# Reading the interface of a minibinder for gamma-glutamylcyclotransferase

The target is a gamma-glutamylcyclotransferase from Bacteroidota, possibly a single domain of the protein, and the starting design is a 93-residue minibinder.

Target sequence: MNKLFTYGTLQNEKIQLELFHRVLTGKNDTLDGYELSTLSQVIEEEGVQTEISYPVIFKSTNPNSKIRGAVIELTDDELKVADDYEGDDYKRIAVFLASGTSAYTYIQNKKA

Starting design: HSMTKEELKERLIKFFRLAARVPRVTSRYIYLLQARKKAIERDAEEFKAAFGSEGVEEILERVREVLAPGEFAPPEVSPEEFLEYAEELEKIQ

Co-folded model of the target and the binder:
């Protein structure tokens, strides 16, 4: 089982049912030294431009900055599904949580 | 800028076509659906002027069946049903 710290849509039970066909019990935890932000991008679909906003995290200069979220446990196949779901806007990294738990999480996938 | 009836119709058609892709959505598409849903709901008065109040209520009910992250309802409406909604709108003069 892989531990994933989620701060976004993967916490949602209906998203979990769609992706994994089961509800996952999350344990609340905290990621220290990271900062939550909202990024925007313009998506063009069928000739219509729409500005979307989505959450990202990145390493903070403030060591007291914290991200609250939940740890869910995924099989290897489910982790691959999560990677496909989060797509190219995010990349997966390994972190240590405030509880001492080692887990994966998704951060901003910077282009430059 | 005031949108024409045809422009408002196209927004709804494209919204339901996007919603029909739900079974293979990424997080990006969920945020896109949420943004477009919110814009349609924000512009309800323009839709009422174009389609009448009773017509708008039916259309907005169908828009509510499409959810963004955090507001997701069970996917009881199939992709085929969303495409049917788009086809019905295409026939409106």
């Amino acid at each position: 089982m892989n531990k994933l710290f989620t701060y976004g849509t993967l916490q949602n039970e209906k998203i979990q049912l769609e992706l994994f066909h089961r509800v996952l019990t999350g344990k609340n935890d905290t990621l220290d030294g990271y900062e939550l932000s909202t990024l925007s991008q313009v998506i063009e679909e069928e000739g219509v431009q729409t500005e979307i906003s989505y959450p990202v995290i990145f390493k903070s200069t403030n060591p007291n900055s914290k991200i609250r979220g939940a740890v869910i446990e995924l099989t290897d196949d489910e982790l691959k599904v999560a990677d496909d779901y989060e797509g190219d806007d995010y990349k997966r990294i390994a972190v240590f949580l405030a509880s001492g738990t080692s887990a994966y999480t998704y951060i901003q996938n910077k282009k430059a | 800028h005031s949108m024409t009836k045809e422009e408002l119709k196209e927004r709804l058609i494209k919204f339901f076509r996007l919603a029909a892709r739900v079974p293979r959505v990424t997080s990006r598409y969920i945020y896109l659906l949420q943004a477009r849903k919110k814009a349609i709901e924000r512009d309800a008065e323009e839709f009422k002027a174009a389609f009448g109040s009773e017509g708008v209520e039916e259309i907005l009910e169908r828009v509510r069946e499409v959810l963004a992250p955090g507001e997701f309802a069970p996917p009881e409406v199939s992709p085929e049903e969303f495409l049917e909604y788009a086809e019905e709108l295409e026939k409106i003069q």

Every structure and every verdict on binding here comes from computation rather than measurement.

The binder's second helix makes most of the contacts. Its Ser27 hydrogen-bonds to the target's Tyr85 and Glu86, its Arg28 forms a salt bridge with Asp89, and its Ile30 and Tyr31 rest on largely nonpolar surface. Further along, Leu32, Ala35 and Arg36 lie against the target's strands around Ile43 to Ile52. From the first helix, the binder's Lys14, Leu18 and Arg21 meet the target's Glu45, Glu46 and Val48, while a loop carrying Phe72 and Pro74 touches the target's own Lys14.

Each candidate is made from the working design, the best so far, and replaces it only if predicted to bind better.

## 1. Y31V, R36E and P75E

Bottom line on Y31V, R36E and P75E: far poorer predicted binding. The candidate cannot be placed reliably on the target and is dropped.

In the starting design, the binder's Tyr31 spans the target's Thr9, Ile52, Tyr54 and Pro55, a reach valine lacks. The binder's Arg36 donates hydrogen bonds that glutamate cannot, whereas its loop residue Pro75 has no stable contact. The helix mutations are the natural suspects, but their effects cannot be separated here.

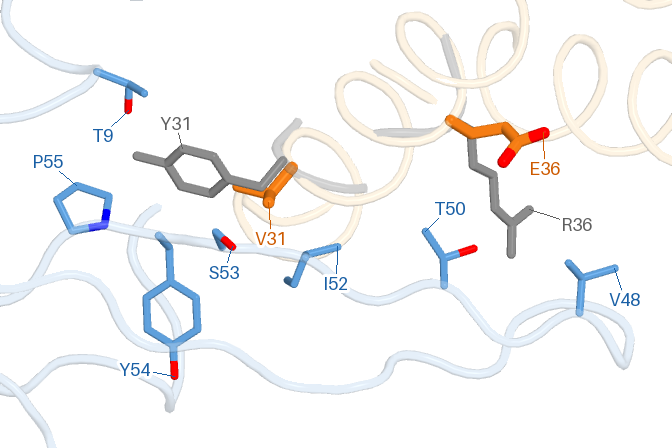
Y31V and R36E, laid onto the earlier pose near the target's Thr9, Val48, Thr50, Ile52 and Tyr54, with old side chains gray, new ones orange and target residues blue. Each close-up shows one of several predicted models, with close polar atoms joined by dashes; some don't hold up in repeat predictions, and the text doesn't count them.

## 2. K14R, R36Q and F72V

With K14R, R36Q and F72V, predicted affinity comes out about even with the working design, which stays.

The binder's Arg14 still leans on the target's Val48 but loses lysine's hydrogen bond to the Glu46 backbone. Gln36 keeps only the bond to the target's Thr50, and Val72 no longer reaches the target's Lys14. The lost contacts appear dispensable, at least in this combination.

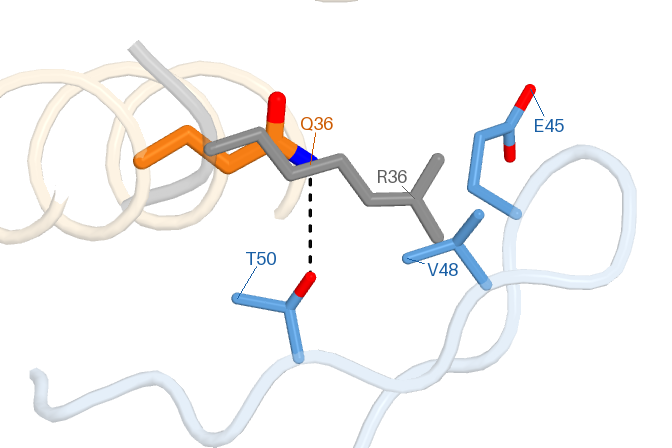
R36Q beside the target's Glu45, Val48 and Thr50.

## 3. K14Q, F72G and P75I

The K14Q, F72G and P75I variant is expected to bind about the same, so it is not kept.

Gln14, in the binder's first helix, only grazes the target's Glu46, and neither Gly72 nor Ile75 in the loop holds a contact. Again, the binder's Lys14 and Phe72 seem to contribute less than their places at the interface suggest.

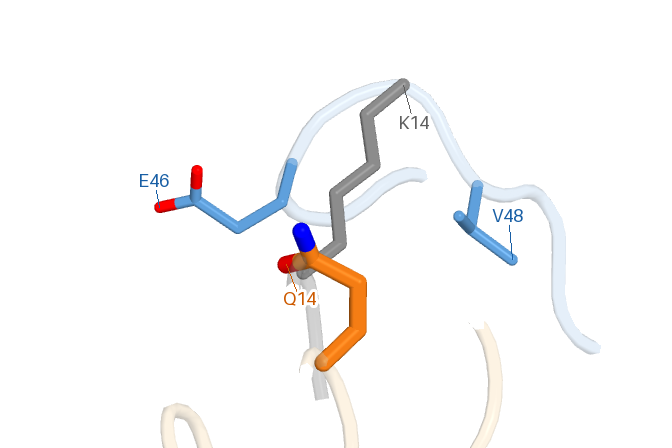
K14Q beside the target's Glu46 and Val48.

## 4. R17K, S27E and L32R

R17K, S27E and L32R together are likely a major setback. No dependable pose emerges, and the working design stands.

The binder's Arg17 only brushes the target's Glu46, and lysine preserves its charge. The other mutations are harsher. S27E puts an acid where serine bonded to the target's Glu86, and L32R puts a charge where leucine nestled against Ile43, Glu45, Thr50 and Ile52. Repulsion and the cost of burying a charge are both plausible, though neither is tested alone.

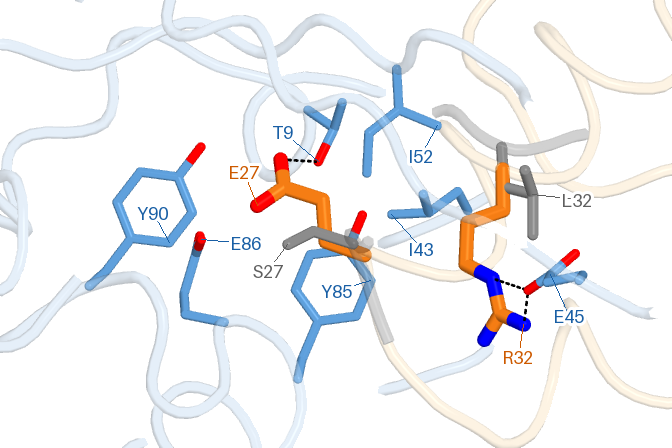
S27E and L32R among the target's Ile43, Glu45, Ile52, Tyr85 and Glu86.

## 5. S27W

Bottom line on S27W: poorer predicted binding, and the mutation is discarded.

Ser27, early in the binder's second helix, makes a backbone-to-backbone hydrogen bond with the target's Tyr85 and also bonds to Glu86. Tryptophan spreads over Tyr54, Tyr85, Glu86, Asp89 and Tyr90 and bonds to the Glu86 backbone. However, the backbone link to Tyr85 disappears, as does the contact between the binder's Ile30 and that tyrosine. A small residue probably lets the helix sit close, which seems to matter more than extra contact area.

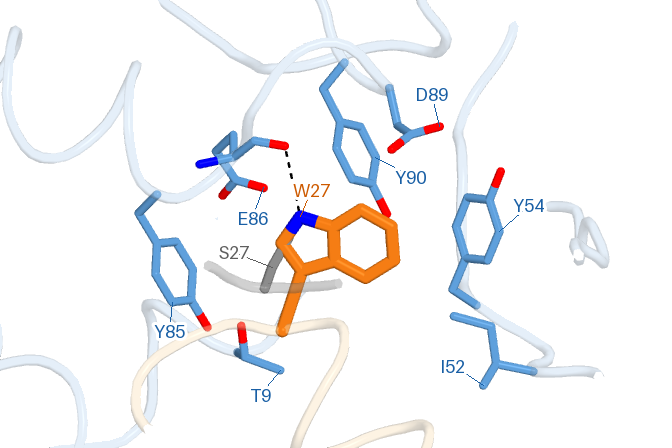
S27W among the target's Tyr54, Tyr85, Glu86, Asp89 and Tyr90.

## 6. A73N

The computed affinity of the A73N variant comes out level, leaving the working design in place.

The binder's Ala73 sits in a loop without a lasting target contact. Asparagine just skims the target's Asn12 and Glu13, apparently too lightly to matter.

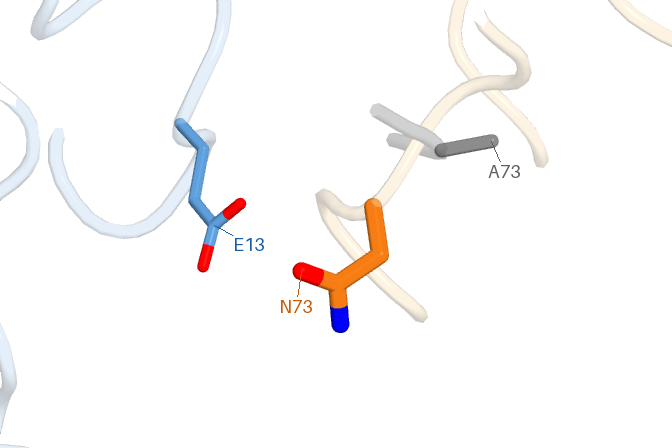
A73N near the target's Glu13, with the old binder laid onto the new pose.

## 7. P23T

The P23T variant is predicted to bind far worse. It has no trustworthy pose and is set aside.

The binder's Pro23 hardly meets the target's Glu18, so contacts do not explain the loss. Proline restricts the backbone, and this one may hold the loop between the first two helices in a shape that presents both to the target.

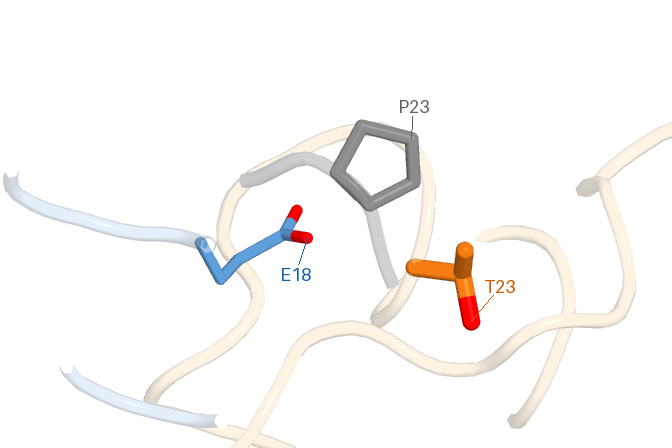
P23T near the target's Glu18, with the variant laid onto the earlier pose.

## 8. Y31N

Y31N is likely a setback, so the tyrosine stays.

Of the target's Thr9, Ile52, Tyr54 and Pro55, asparagine reaches only Ile52. Along the same binder helix, Ser27 loses its hydrogen bond to the target's Glu86 and Ile30 lets go of Tyr85. New contacts from the binder's Val25 and Ala73 do not make up the difference. Together with the earlier valine candidate, this suggests that a large ring at position 31 fills the site and steadies its neighbors.

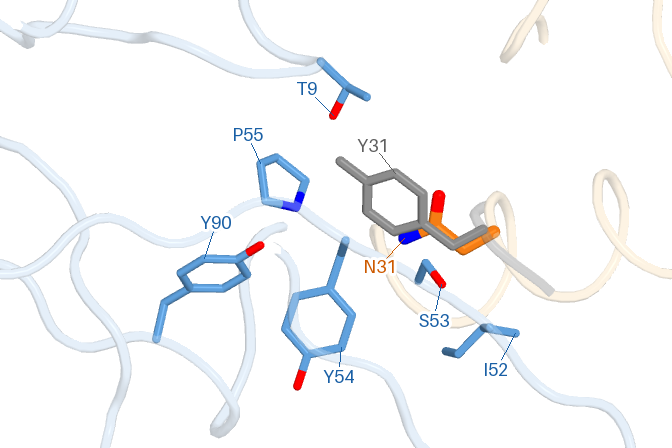
Y31N among the target's Thr9, Ile52, Tyr54 and Pro55.

## 9. R36E

Bottom line on R36E alone: weaker predicted binding, with no reliable pose. It is not adopted.

The binder's Arg36 hydrogen-bonds to the target's Thr50 and to the backbone of Glu45 and Val48. Glutamate cannot donate those bonds and brings negative charge to an already acidic region. Since neutral glutamine was tolerated in candidate 2, the added acid is a likelier problem than the missing arginine.

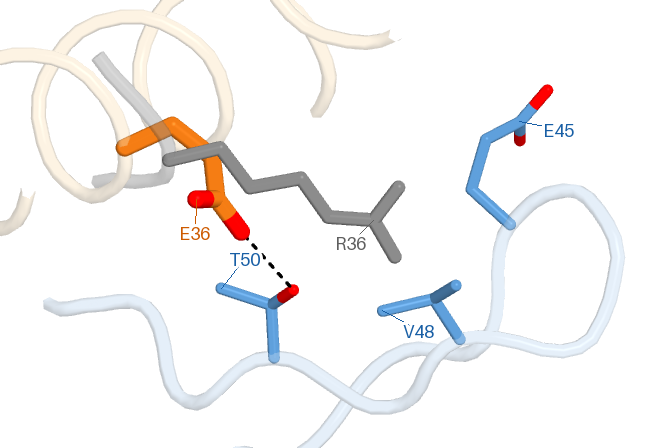
R36E beside the target's Glu45, Val48 and Thr50.

## 10. R21K

Set against the working design, R21K comes out even in predicted affinity and is not carried forward.

Arg21, in the binder's first helix, forms a salt bridge with the target's Glu45, and lysine pairs with both Glu45 and Glu46. Either positive side chain appears to serve. An added salt bridge near the surface often brings little, because water competes for the charges.

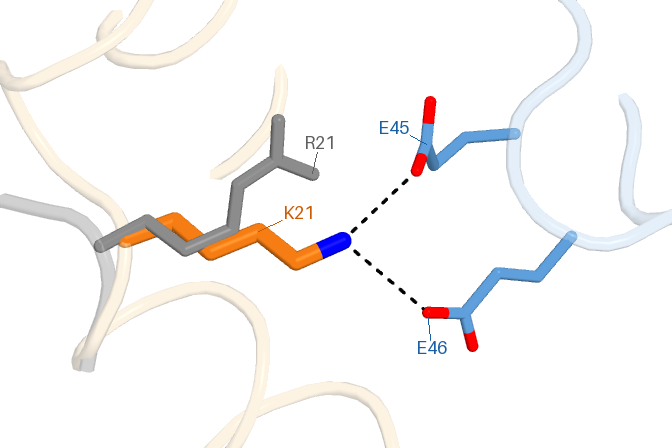
R21K beside the target's Glu45 and Glu46, with the old binder laid onto the new pose.

## 11. E57A

The E57A variant is modelled as binding about the same, so the working design is unchanged.

Position 57 lies in the binder's third helix, where neither glutamate nor alanine engages the target.

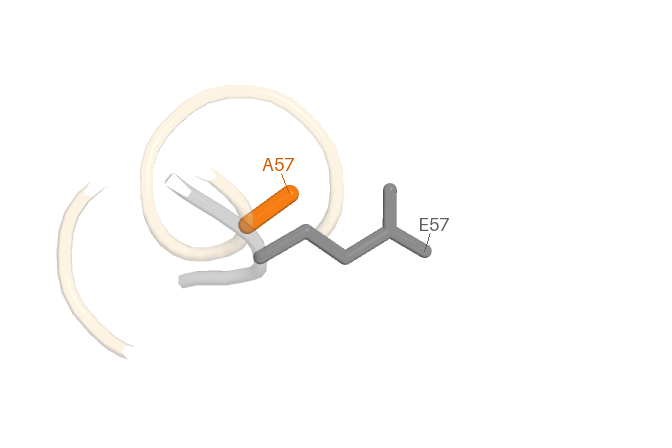
E57A, with the old binder laid onto the new pose and no target residue close enough to draw.

## 12. F15R

F15R is likely an improvement, and it becomes the working design.

Phe15, in the binder's first helix, had no settled contact. Arginine lies along the target's Val48 and hydrogen-bonds to Thr50 and the backbone of Gln49. Its long stem and hydrogen-bond donors suit a strand that offers both nonpolar surface and oxygen acceptors, which probably accounts for the gain.

The rest of the interface adjusts. The binder's Arg21 gives up its salt bridge with the target's Glu45 and touches Glu46, its Val25 gains Glu18, and its Arg28 and Tyr31 lose Ile43 and Ile52, respectively.

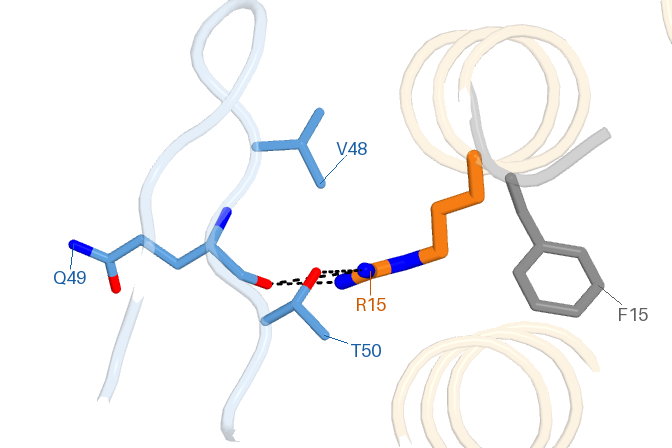
F15R beside the target's Val48, Gln49 and Thr50, with the old binder laid onto the new pose.

## 13. R24E, R36Y and F72L

Bottom line on R24E, R36Y and F72L: improved predicted binding. All three join F15R in the working design.

In the F15R design, the binder's Arg36 forms a salt bridge with the target's Glu45. Tyrosine hydrogen-bonds to that glutamate instead and rests on Thr50, while the binder's Arg28 and Tyr31 settle onto Ile52.

In the binder's loops, Glu24 abandons arginine's salt bridge with the target's Asp84, and Leu72 keeps phenylalanine's contact with Thr9 but loses a backbone hydrogen bond to Asn12. Better packing along the second helix may outweigh these losses, though no single mutation can be credited.

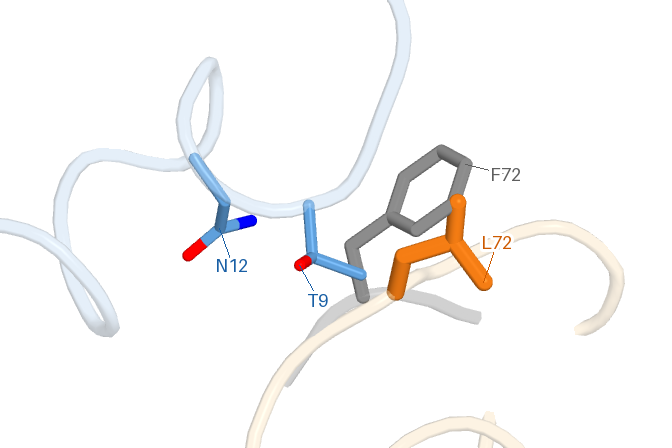
F72L beside the target's Thr9 and Asn12.

## 14. L18A, V25G and I30V

With L18A, V25G and I30V, predicted affinity falls behind the working design, and the set is dropped.

Each mutation shrinks a nonpolar binder side chain. Ala18 scarcely reaches the target's Glu45 and Glu46, Gly25 loses Glu18 and only grazes Tyr85, and Val30 keeps Thr9 but loses Ile15. The binder's Tyr36 also loses its bond to Glu45. Looser packing is the likely cause, although the blame cannot be apportioned.

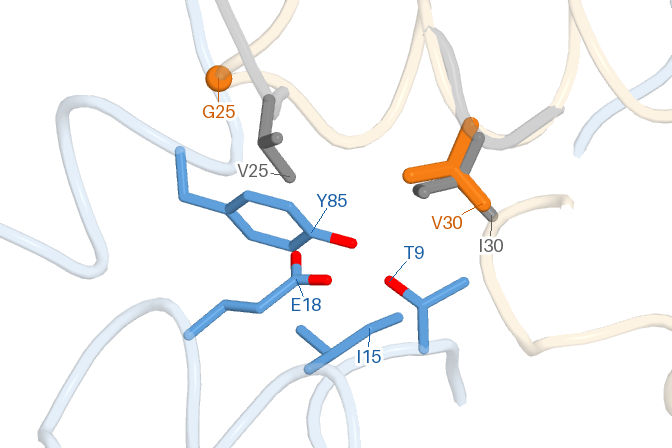
I30V and V25G among the target's Thr9, Ile15, Glu18 and Tyr85.

## 15. Y29G, K37L and E57A

The Y29G, K37L and E57A variant is predicted to bind better, and it becomes the working design.

Positions 29 and 37 in the binder's second helix and 57 in its third have no sustained target contact before or after. Elsewhere, the binder's Leu72 gains the target's Gly8 and its Pro74 gains Asn12. A shift in the binder's own packing is possible, but the contacts leave the gain largely unexplained. E57A alone was neutral in an earlier background.

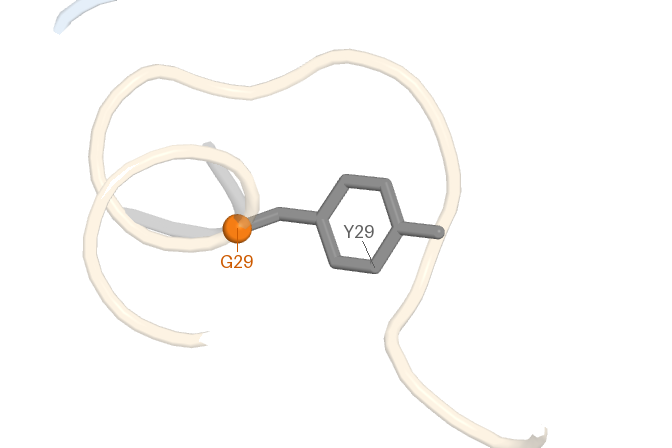
Y29G, with no target residue close enough to draw.

## 16. L18T

L18T is likely a setback, and leucine is retained.

Leu18, in the binder's first helix, lies against the target's Glu45 and Glu46, while the shorter threonine reaches only Glu45. The binder's Tyr36 picks up the target's Ile43 but loses its hydrogen bond to Glu45, and the binder's Lys14 loses its bond to the Glu46 backbone. As the alanine candidate also suggested, leucine's bulk may hold these glutamates in position for their partners.

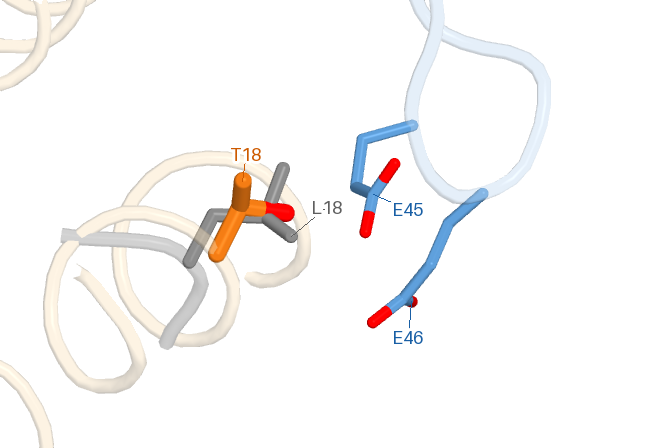
L18T beside the target's Glu45 and Glu46.

## What this target wants from a binder

The best design overall is candidate 15, carrying F15R, R24E, Y29G, R36Y, K37L, E57A and F72L. It is predicted to bind far better than the start, with a confidently modelled interface.

Final design: HSMTKEELKERLIKRFRLAARVPEVTSRGIYLLQAYLKAIERDAEEFKAAFGSEGVAEILERVREVLAPGELAPPEVSPEEFLEYAEELEKIQ

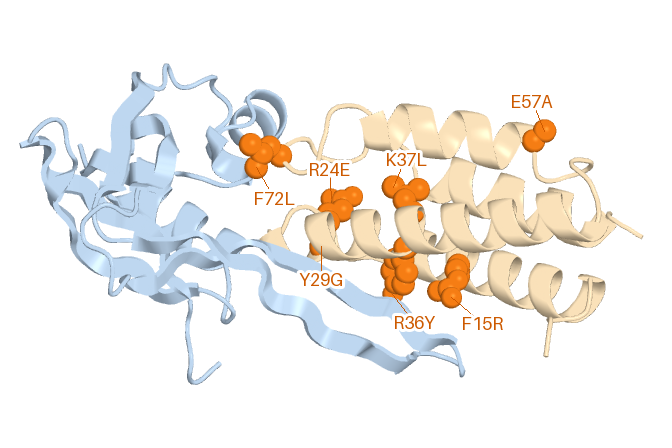
The final complex, with the target pale blue, the binder pale orange and side chains that differ from the start as orange spheres.

The predictions favor a closely seated second helix. That means a small serine at binder position 27 against the target's Tyr85 and Glu86, and a large aromatic at 31 across Thr9, Ile52, Tyr54 and Pro55. Nonpolar Ile30 and Leu32 and the salt bridge from Arg28 to the target's Asp89 accompany them, though none was tested alone.

Along the target's stretch from Glu45 to Thr50, the predictions favor hydrogen-bond donors and nonpolar bulk: arginine at binder position 15, leucine at 18, either arginine or lysine at 21, and a donor such as tyrosine at 36. Binder positions 14, 72 and 73 appear more forgiving.

They disfavor an acid at 36, a bulky residue at 27, smaller side chains at 18 or 31, and the loss of Pro23, which seems to matter for shape even though it hardly touches the target.